Q: The target is 6-carboxy-5,6,7,8-tetrahydropterin synthase from Flammeovirgaceae.

Target sequence: MKIFKSYTFEAAHFLPHMPEGHPCRRIHGHSWKMELHFDGELVMPYEWLIDFHEIDTAVDPIYKILDHNFLNEVEGLENPTSEVISIWVWNKVKAKLPALYKVVIFETPEAGSEYLGE

Starting minibinder: GRELIPERIVDEFEELMKRVFPGAEFHLMFFINPRGEIYEFMLVIPKGVSLEDAKRVAEEFARKHNLEVSVKEGKAILFLRPRRRR

The predicted pose of the binder on its target:
Amino acid sequence: MKIFKSYTFEAAHFLPHMPEGHPCRRIHGHSWKMELHFDGELVMPYEWLIDFHEIDTAVDPIYKILDHNFLNEVEGLENPTSEVISIWVWNKVKAKLPALYKVVIFETPEAGSEYLGE
Amino acid sequence: GRELIPERIVDEFEELMKRVFPGAEFHLMFFINPRGEIYEFMLVIPKGVSLEDAKRVAEEFARKHNLEVSVKEGKAILFLRPRRRR
Repeated sequence: MKIFKSYTFEAAHFLPHMPEGHPCRRIHGHSWKMELHFDGELVMPYEWLIDFHEIDTAVDPIYKILDHNFLNEVEGLENPTSEVISIWVWNKVKAKLPALYKVVIFETPEAGSEYLGE
Repeated sequence: GRELIPERIVDEFEELMKRVFPGAEFHLMFFINPRGEIYEFMLVIPKGVSLEDAKRVAEEFARKHNLEVSVKEGKAILFLRPRRRR
């Protein structure tokens, strides 16, 4: 059985390739989306894979770190590409929720990264 | 839909903060949609500037421009976003 939950957060990050001589020195933020994907067997007697509230509880501390924050100042996110963020999220969640098999981070609606935990 | 903030309003805010808190180095960050249009901005309050004083100045500016101010819990960071119409 496979299930997922998604979360949207607003975060700023450093733009590593600003054009030379660009007059703007402001760091930019935007909307991000993360998906956590789980694989496992139904658990009796409830016949669910995981209670969605249990997923939310495990994610809440991470969400509070990511949302409305400057990601480059977060330990482990000093270079906050979608790839790095997906690994960081995996490393924070996998031990709490062993059924996690994939983290997806969308930097834009059209582009992102998948991490399967190697 | 998300209301937008003209870039000039963000520039005016930055100029105000520099004028009220001379010598302070503010880090201003703005949140953009896929078209590069600003829908929110944030200000990191440097050490040596009172968060309460900075918030009061920001709230006065916000009222003038139909914005609202919030503070990130446990951090010296202010956010300004459009106030929703009733």

A: All structures and binding effects here are model predictions, and experiments might show something different.

Q: The first candidate is V44K. The binder's Val44, in strand 2, has no steady contact with the target. What does lysine do?

A: It is expected to hurt. The binder has no reliable placement on the target, so no contacts explain why. The starting design remains the template.

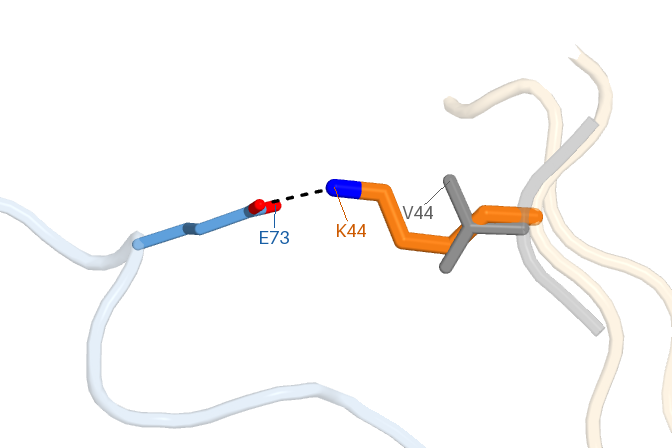
V44K near the target's Glu73, with the old side chain gray, the new one orange and target residues blue. Here and below, any dashes link polar atoms that lie close in one sampled model; the description keeps to bonds found in a majority of the models.

Q: What about F30Q? Phe30, in strand 1, packs against the target's Arg26 and His28 and shares a backbone hydrogen bond with its Gly29.

A: This ranks worse, and the pose is uncertain. The starting design may depend on the ring's packing.

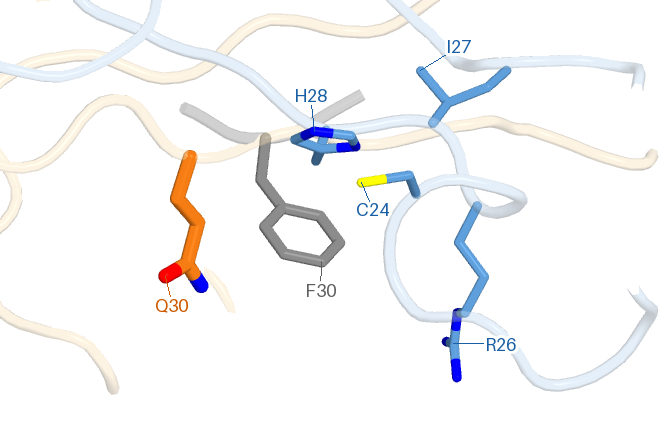
F30Q with the target's Cys24, Arg26, Ile27 and His28.

Q: S70G removes a strand 3 side chain that makes no lasting target contact. Does it matter?

A: It is predicted to be neutral and is not kept. Glycine also stays clear of the target, although the binder's Met42 now rests on the target's His68 and Asn69.

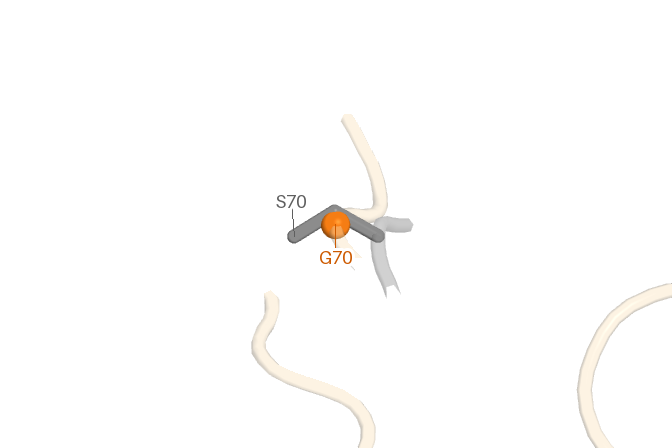
S70G, with no target residue close enough to draw.

Q: Next is F31L, in strand 1. Phe31 lies against the target's Glu10, Ala11, Ala12 and Gly29.

A: This is expected to help and becomes the template. Leucine keeps only the Gly29 contact, while the binder's Met42 reaches the target's His68. A smaller hydrophobic side chain may sit more comfortably against these target strands, even though it touches less.

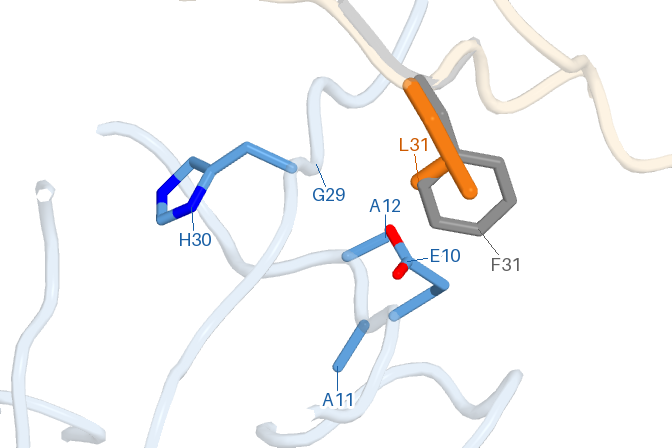
F31L with the target's Glu10, Ala11, Ala12, Gly29 and His30.

Q: And K72M? Lys72, in strand 3, hydrogen-bonds to the backbone of the target's Lys64 and Asp67 and leans on its His68 and Asn69.

A: The mutation is predicted to be deleterious, with no dependable pose. Methionine cannot donate those hydrogen bonds, which probably matters if nothing else supplies them.

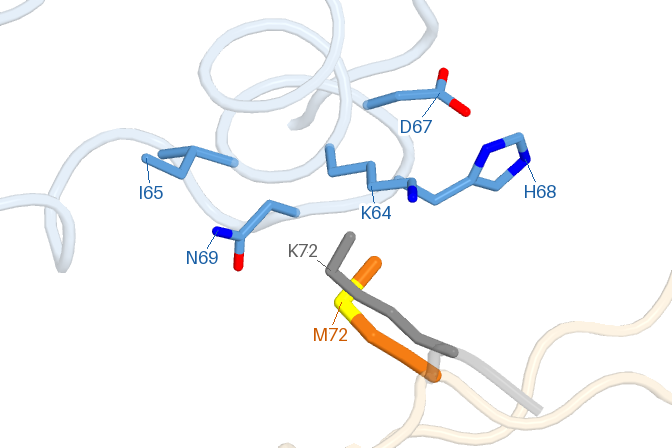
K72M with the target's Lys64, Ile65, Asp67, His68 and Asn69.

Q: What happens with F30G? Phe30 still covers the target's Arg26 and His28, and its backbone now pairs with both Ile27 and Gly29 of the target.

A: It ranks far worse, and the binder cannot be placed with confidence. Glycine removes the whole side chain and adds flexibility, plausibly loosening the strand that pairs with the target.

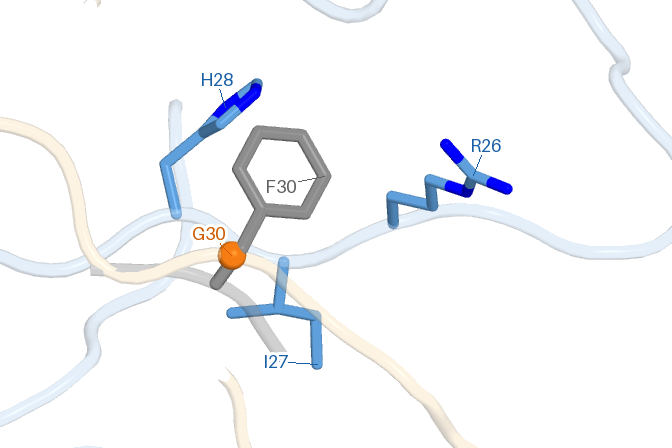
F30G laid onto the earlier design's pose, with the target's Arg26, Ile27 and His28.

Q: Y39M is in strand 2. Tyr39 packs against the target's Glu10 and hydrogen-bonds to it and to Ser31, including the serine's backbone.

A: This is expected to hurt badly. No clear binding mode emerges. Methionine has neither the ring nor the hydroxyl, so it probably cannot replace this mix of packing and polar bonding.

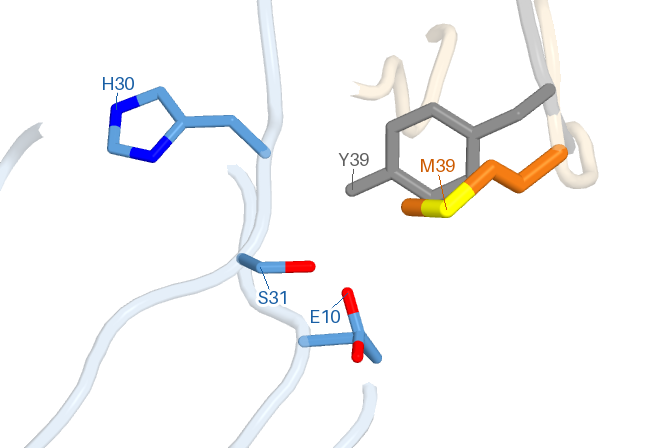
Y39M with the target's Glu10, His30 and Ser31.

Q: How does V44K fare on the template carrying F31L? Val44 still has no steady partner on the target.

A: Here it is predicted to be beneficial, and it is carried forward. Lys44 lies along the target's helical Glu73 and forms a salt bridge with it. Only F31L separates this candidate from the first, so Leu31 may let the binder settle where that charge pair can form.

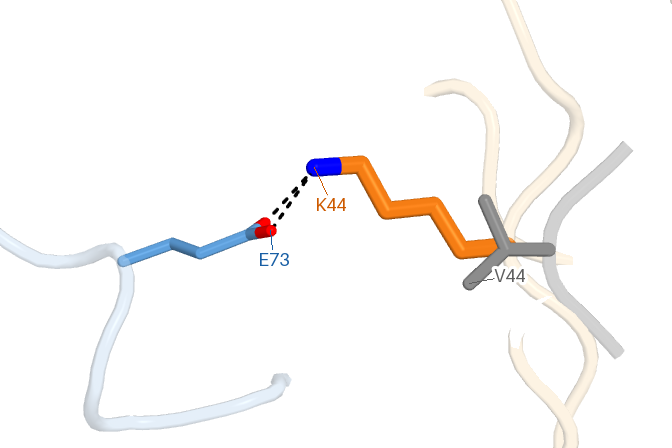
V44K with the target's Glu73.

Q: What about H27L? The binder's His27, in strand 1, makes no consistent target contact.

A: The candidate ranks better and is the new template. Leu27 packs against the target's Ile27 and Phe70. These hydrophobic loop residues likely suit leucine better than a polar histidine.

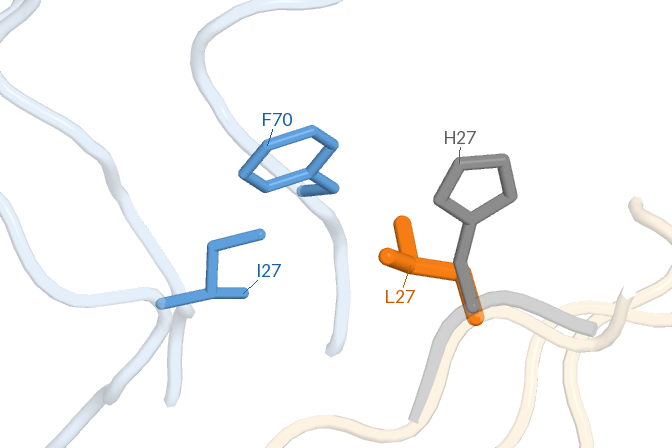
H27L with the target's Ile27 and Phe70.

Q: L31N changes the leucine resting on the target's Gly29. What follows?

A: It is expected to hurt. Asparagine still touches Gly29, and the binder's Glu40 and Ile77 gain packing on the target's His68 and Asn69, respectively. However, Glu40 also comes near the like-charged Glu10 of the target. That repulsion, or a polar amide in place of hydrophobic packing, could be the cost.

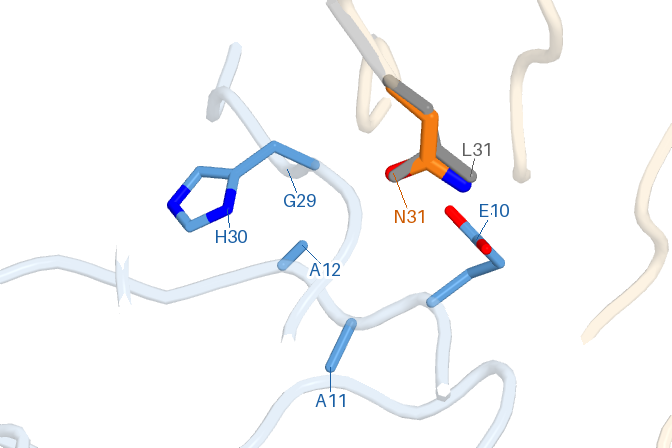
L31N with the target's Glu10, Ala11, Ala12, Gly29 and His30.

Q: Now take L31R+E40R. Leu31 touches the target's Gly29, and Glu40, in strand 2, hydrogen-bonds to its His68.

A: The pair is predicted to be strongly deleterious and yields no trustworthy pose. Two long, charged side chains may crowd the interface, but neither can be singled out.

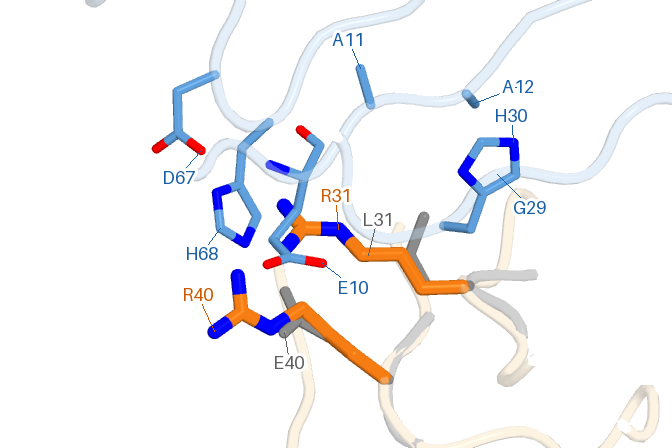
L31R+E40R laid onto the earlier design's pose, with the target's Glu10, Ala12, Gly29 and His68 among the residues drawn.

Q: What of F30Q+S70G? Phe30 now packs only on the target's His28 and keeps its backbone bond to Gly29, while Ser70 has no stable target contact.

A: Together they are expected to help, and both join the template. Gln30 keeps the backbone bond without the His28 packing, and Gly70 stays off the target. The binder's Met42 gains the target's Ala12, while Lys72 lets go of the target's Asn69.

These contacts don't clearly explain the gain, and neither mutation is isolated on this template. Perhaps the ring is dispensable once other positions grip the target.

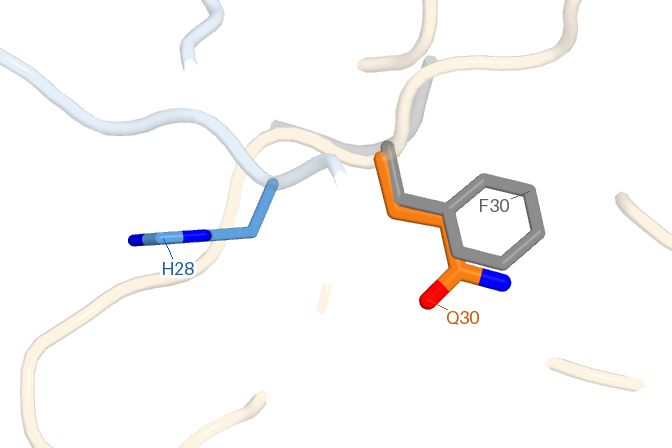
F30Q with the target's His28.

Q: Next comes K72V+F79N. Lys72 bonds to the backbone of the target's Lys64 and Asp67, and both it and Phe79, in strand 4, touch the target's His68.

A: The ranking hardly moves, so the template stays. Both new residues touch His68, though Met42 loses the target's Ala12. The binder's Lys75 takes over the bonds to Lys64 and Asp67, which may explain why losing Lys72 is tolerated here and not in K72M.

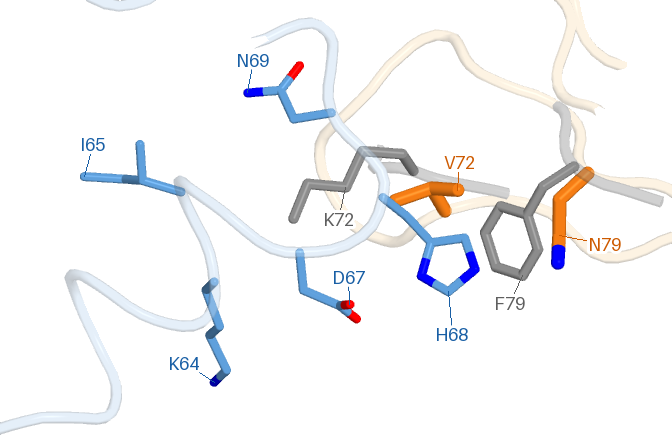
K72V+F79N with the target's Lys64, Ile65, Asp67, His68 and Asn69.

Q: Does I32V change anything? Ile32, in strand 1, shares a backbone hydrogen bond with the target's Gly29.

A: It is predicted to be neutral and is left out. Valine keeps that bond, as one might expect of another beta-branched residue well suited to a strand.

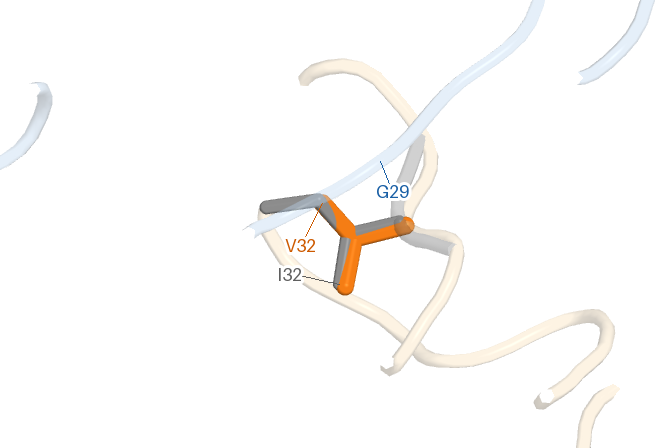
I32V with the target's Gly29.

Q: And Y39R? Tyr39 lies on the target's Glu10 and hydrogen-bonds to it and to the backbone of the target's Ser31.

A: This ranks worse. Arginine only grazes Ser31 and forms no salt bridge with Glu10. The binder's Arg2 also loses its own salt bridge to Glu10 and hydrogen bond to Ser31, so a second positive charge may disrupt an existing network.

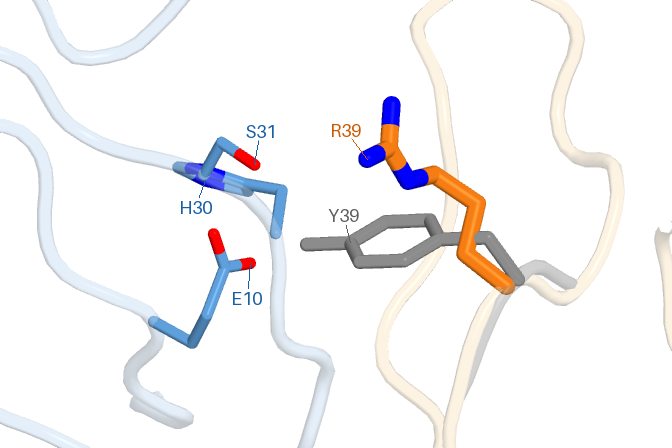
Y39R with the target's Glu10, His30 and Ser31.

Q: What about L31F+K44I? Leu31 now contacts the target's Ala12 and Gly29, and Lys44 has its salt bridge and packing with the target's Glu73.

A: The combination is expected to hurt a great deal. Phe31 again spreads across the target's Glu10, Ala11, Ala12 and Gly29, and Ile44 meets its Phe70 instead of Glu73. The binder's Lys72 regains the target's Asn69, while Met42 loses Ala12. Both mutations undo earlier gains, so both may contribute.

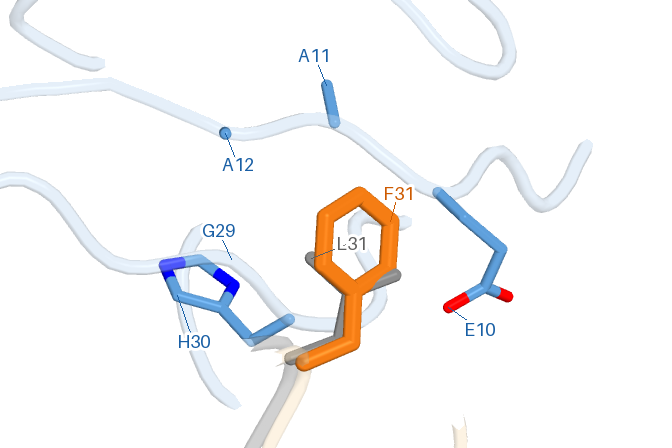
L31F with the target's Glu10, Ala11, Ala12, Gly29 and His30.

Q: Consider L31P+Y39F. Leu31 sits on the target's Ala12 and Gly29, and Tyr39 engages its Glu10 and Ser31.

A: This candidate ranks far worse. Pro31 just brushes the target's Gly29 and His30, and Phe39 its Ser31. The binder's Met42 gains the target's Ala11, but Glu40 nears the target's Glu10, and Pro34 and Lys44 stop packing on the target's Pro109 and Glu73, respectively. Proline may distort the pairing strand, and phenylalanine lacks the bonding hydroxyl; their shares cannot be separated.

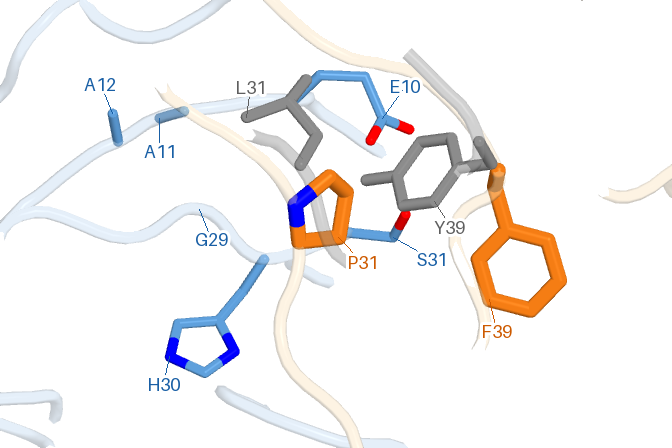
L31P+Y39F with the target's Glu10, Ala11, Ala12, Gly29, His30 and Ser31.

Q: How about E40H? Glu40 hydrogen-bonds to the target's His68.

A: It is predicted to be deleterious. Histidine makes only glancing contact with the target's Glu10 and His68. The binder's Leu31 picks up Glu10, while Met42 loses the target's Ala12. The lost hydrogen bond is the likeliest cause.

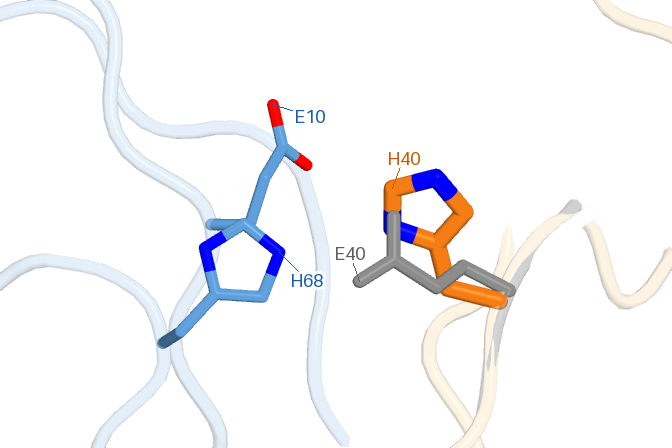
E40H with the target's Glu10 and His68.

Q: And R81I? Arg81, in strand 4, only skims the target's His68.

A: It is expected to make little difference, and the template is unchanged. Ile81 has no steady target contact. The binder's Arg2 loses its bond to the target's Ser31, Tyr39 stops packing on the target's Glu10, and Glu40 approaches that glutamate, yet these shifts carry no evident cost.

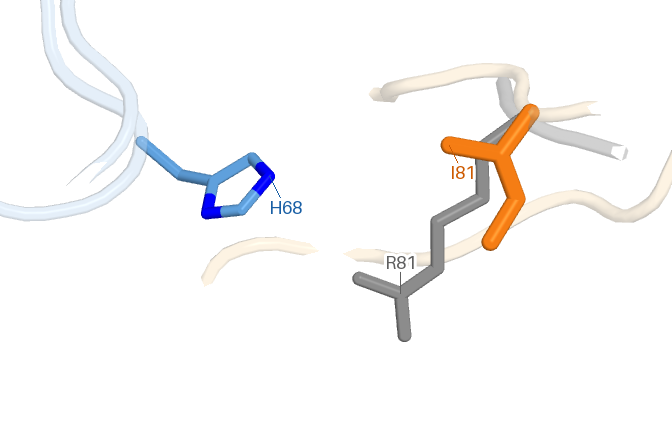
R81I with the target's His68.

Q: Which design is best overall?

A: The one carrying H27L+F30Q+F31L+V44K+S70G. It ranks far better than the start, and its predicted interface is confident.

Final sequence: GRELIPERIVDEFEELMKRVFPGAEFLLMQLINPRGEIYEFMLKIPKGVSLEDAKRVAEEFARKHNLEVGVKEGKAILFLRPRRRR

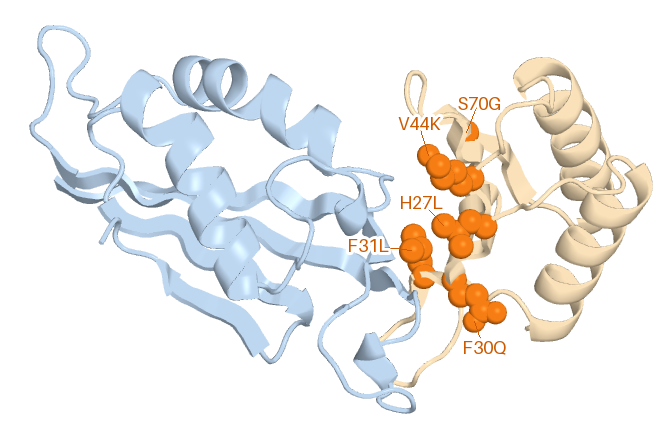
The final complex, with the target pale blue, the binder pale orange and side chains that differ from the start as orange spheres.

Q: What does this target want from a binder?

A: The predictions favor a strand whose backbone, at positions 30 and 32, pairs with the target's Gly29. Hydrophobic side chains line it: Leu27 and Met29 against the target's Ile27 and Phe70, and Leu31 against its Ala12 and Gly29. Position 32 accepts isoleucine or valine. Glutamine at 30 is favored only in the later template, together with Gly70.

Around that strand, they favor specific polar partners. The binder's Tyr39 and Arg2 hold the target's Glu10 and Ser31, Glu40 bonds to the target's His68, and Lys44 pairs with its Glu73 when Leu31 is present. A lysine, at 72 or apparently 75, bonds to the backbone of the target's Lys64 and Asp67. Positions 79 and 81 seem less demanding.

The predictions argue against glycine at 30, phenylalanine or asparagine at 31, methionine or arginine at 39, histidine at 40 and methionine at 72. Proline or arginine at 31 is also suspect, though each appears only alongside another mutation. More contact is not always favored, and a mutation that ranks worse on one template can rank better on another.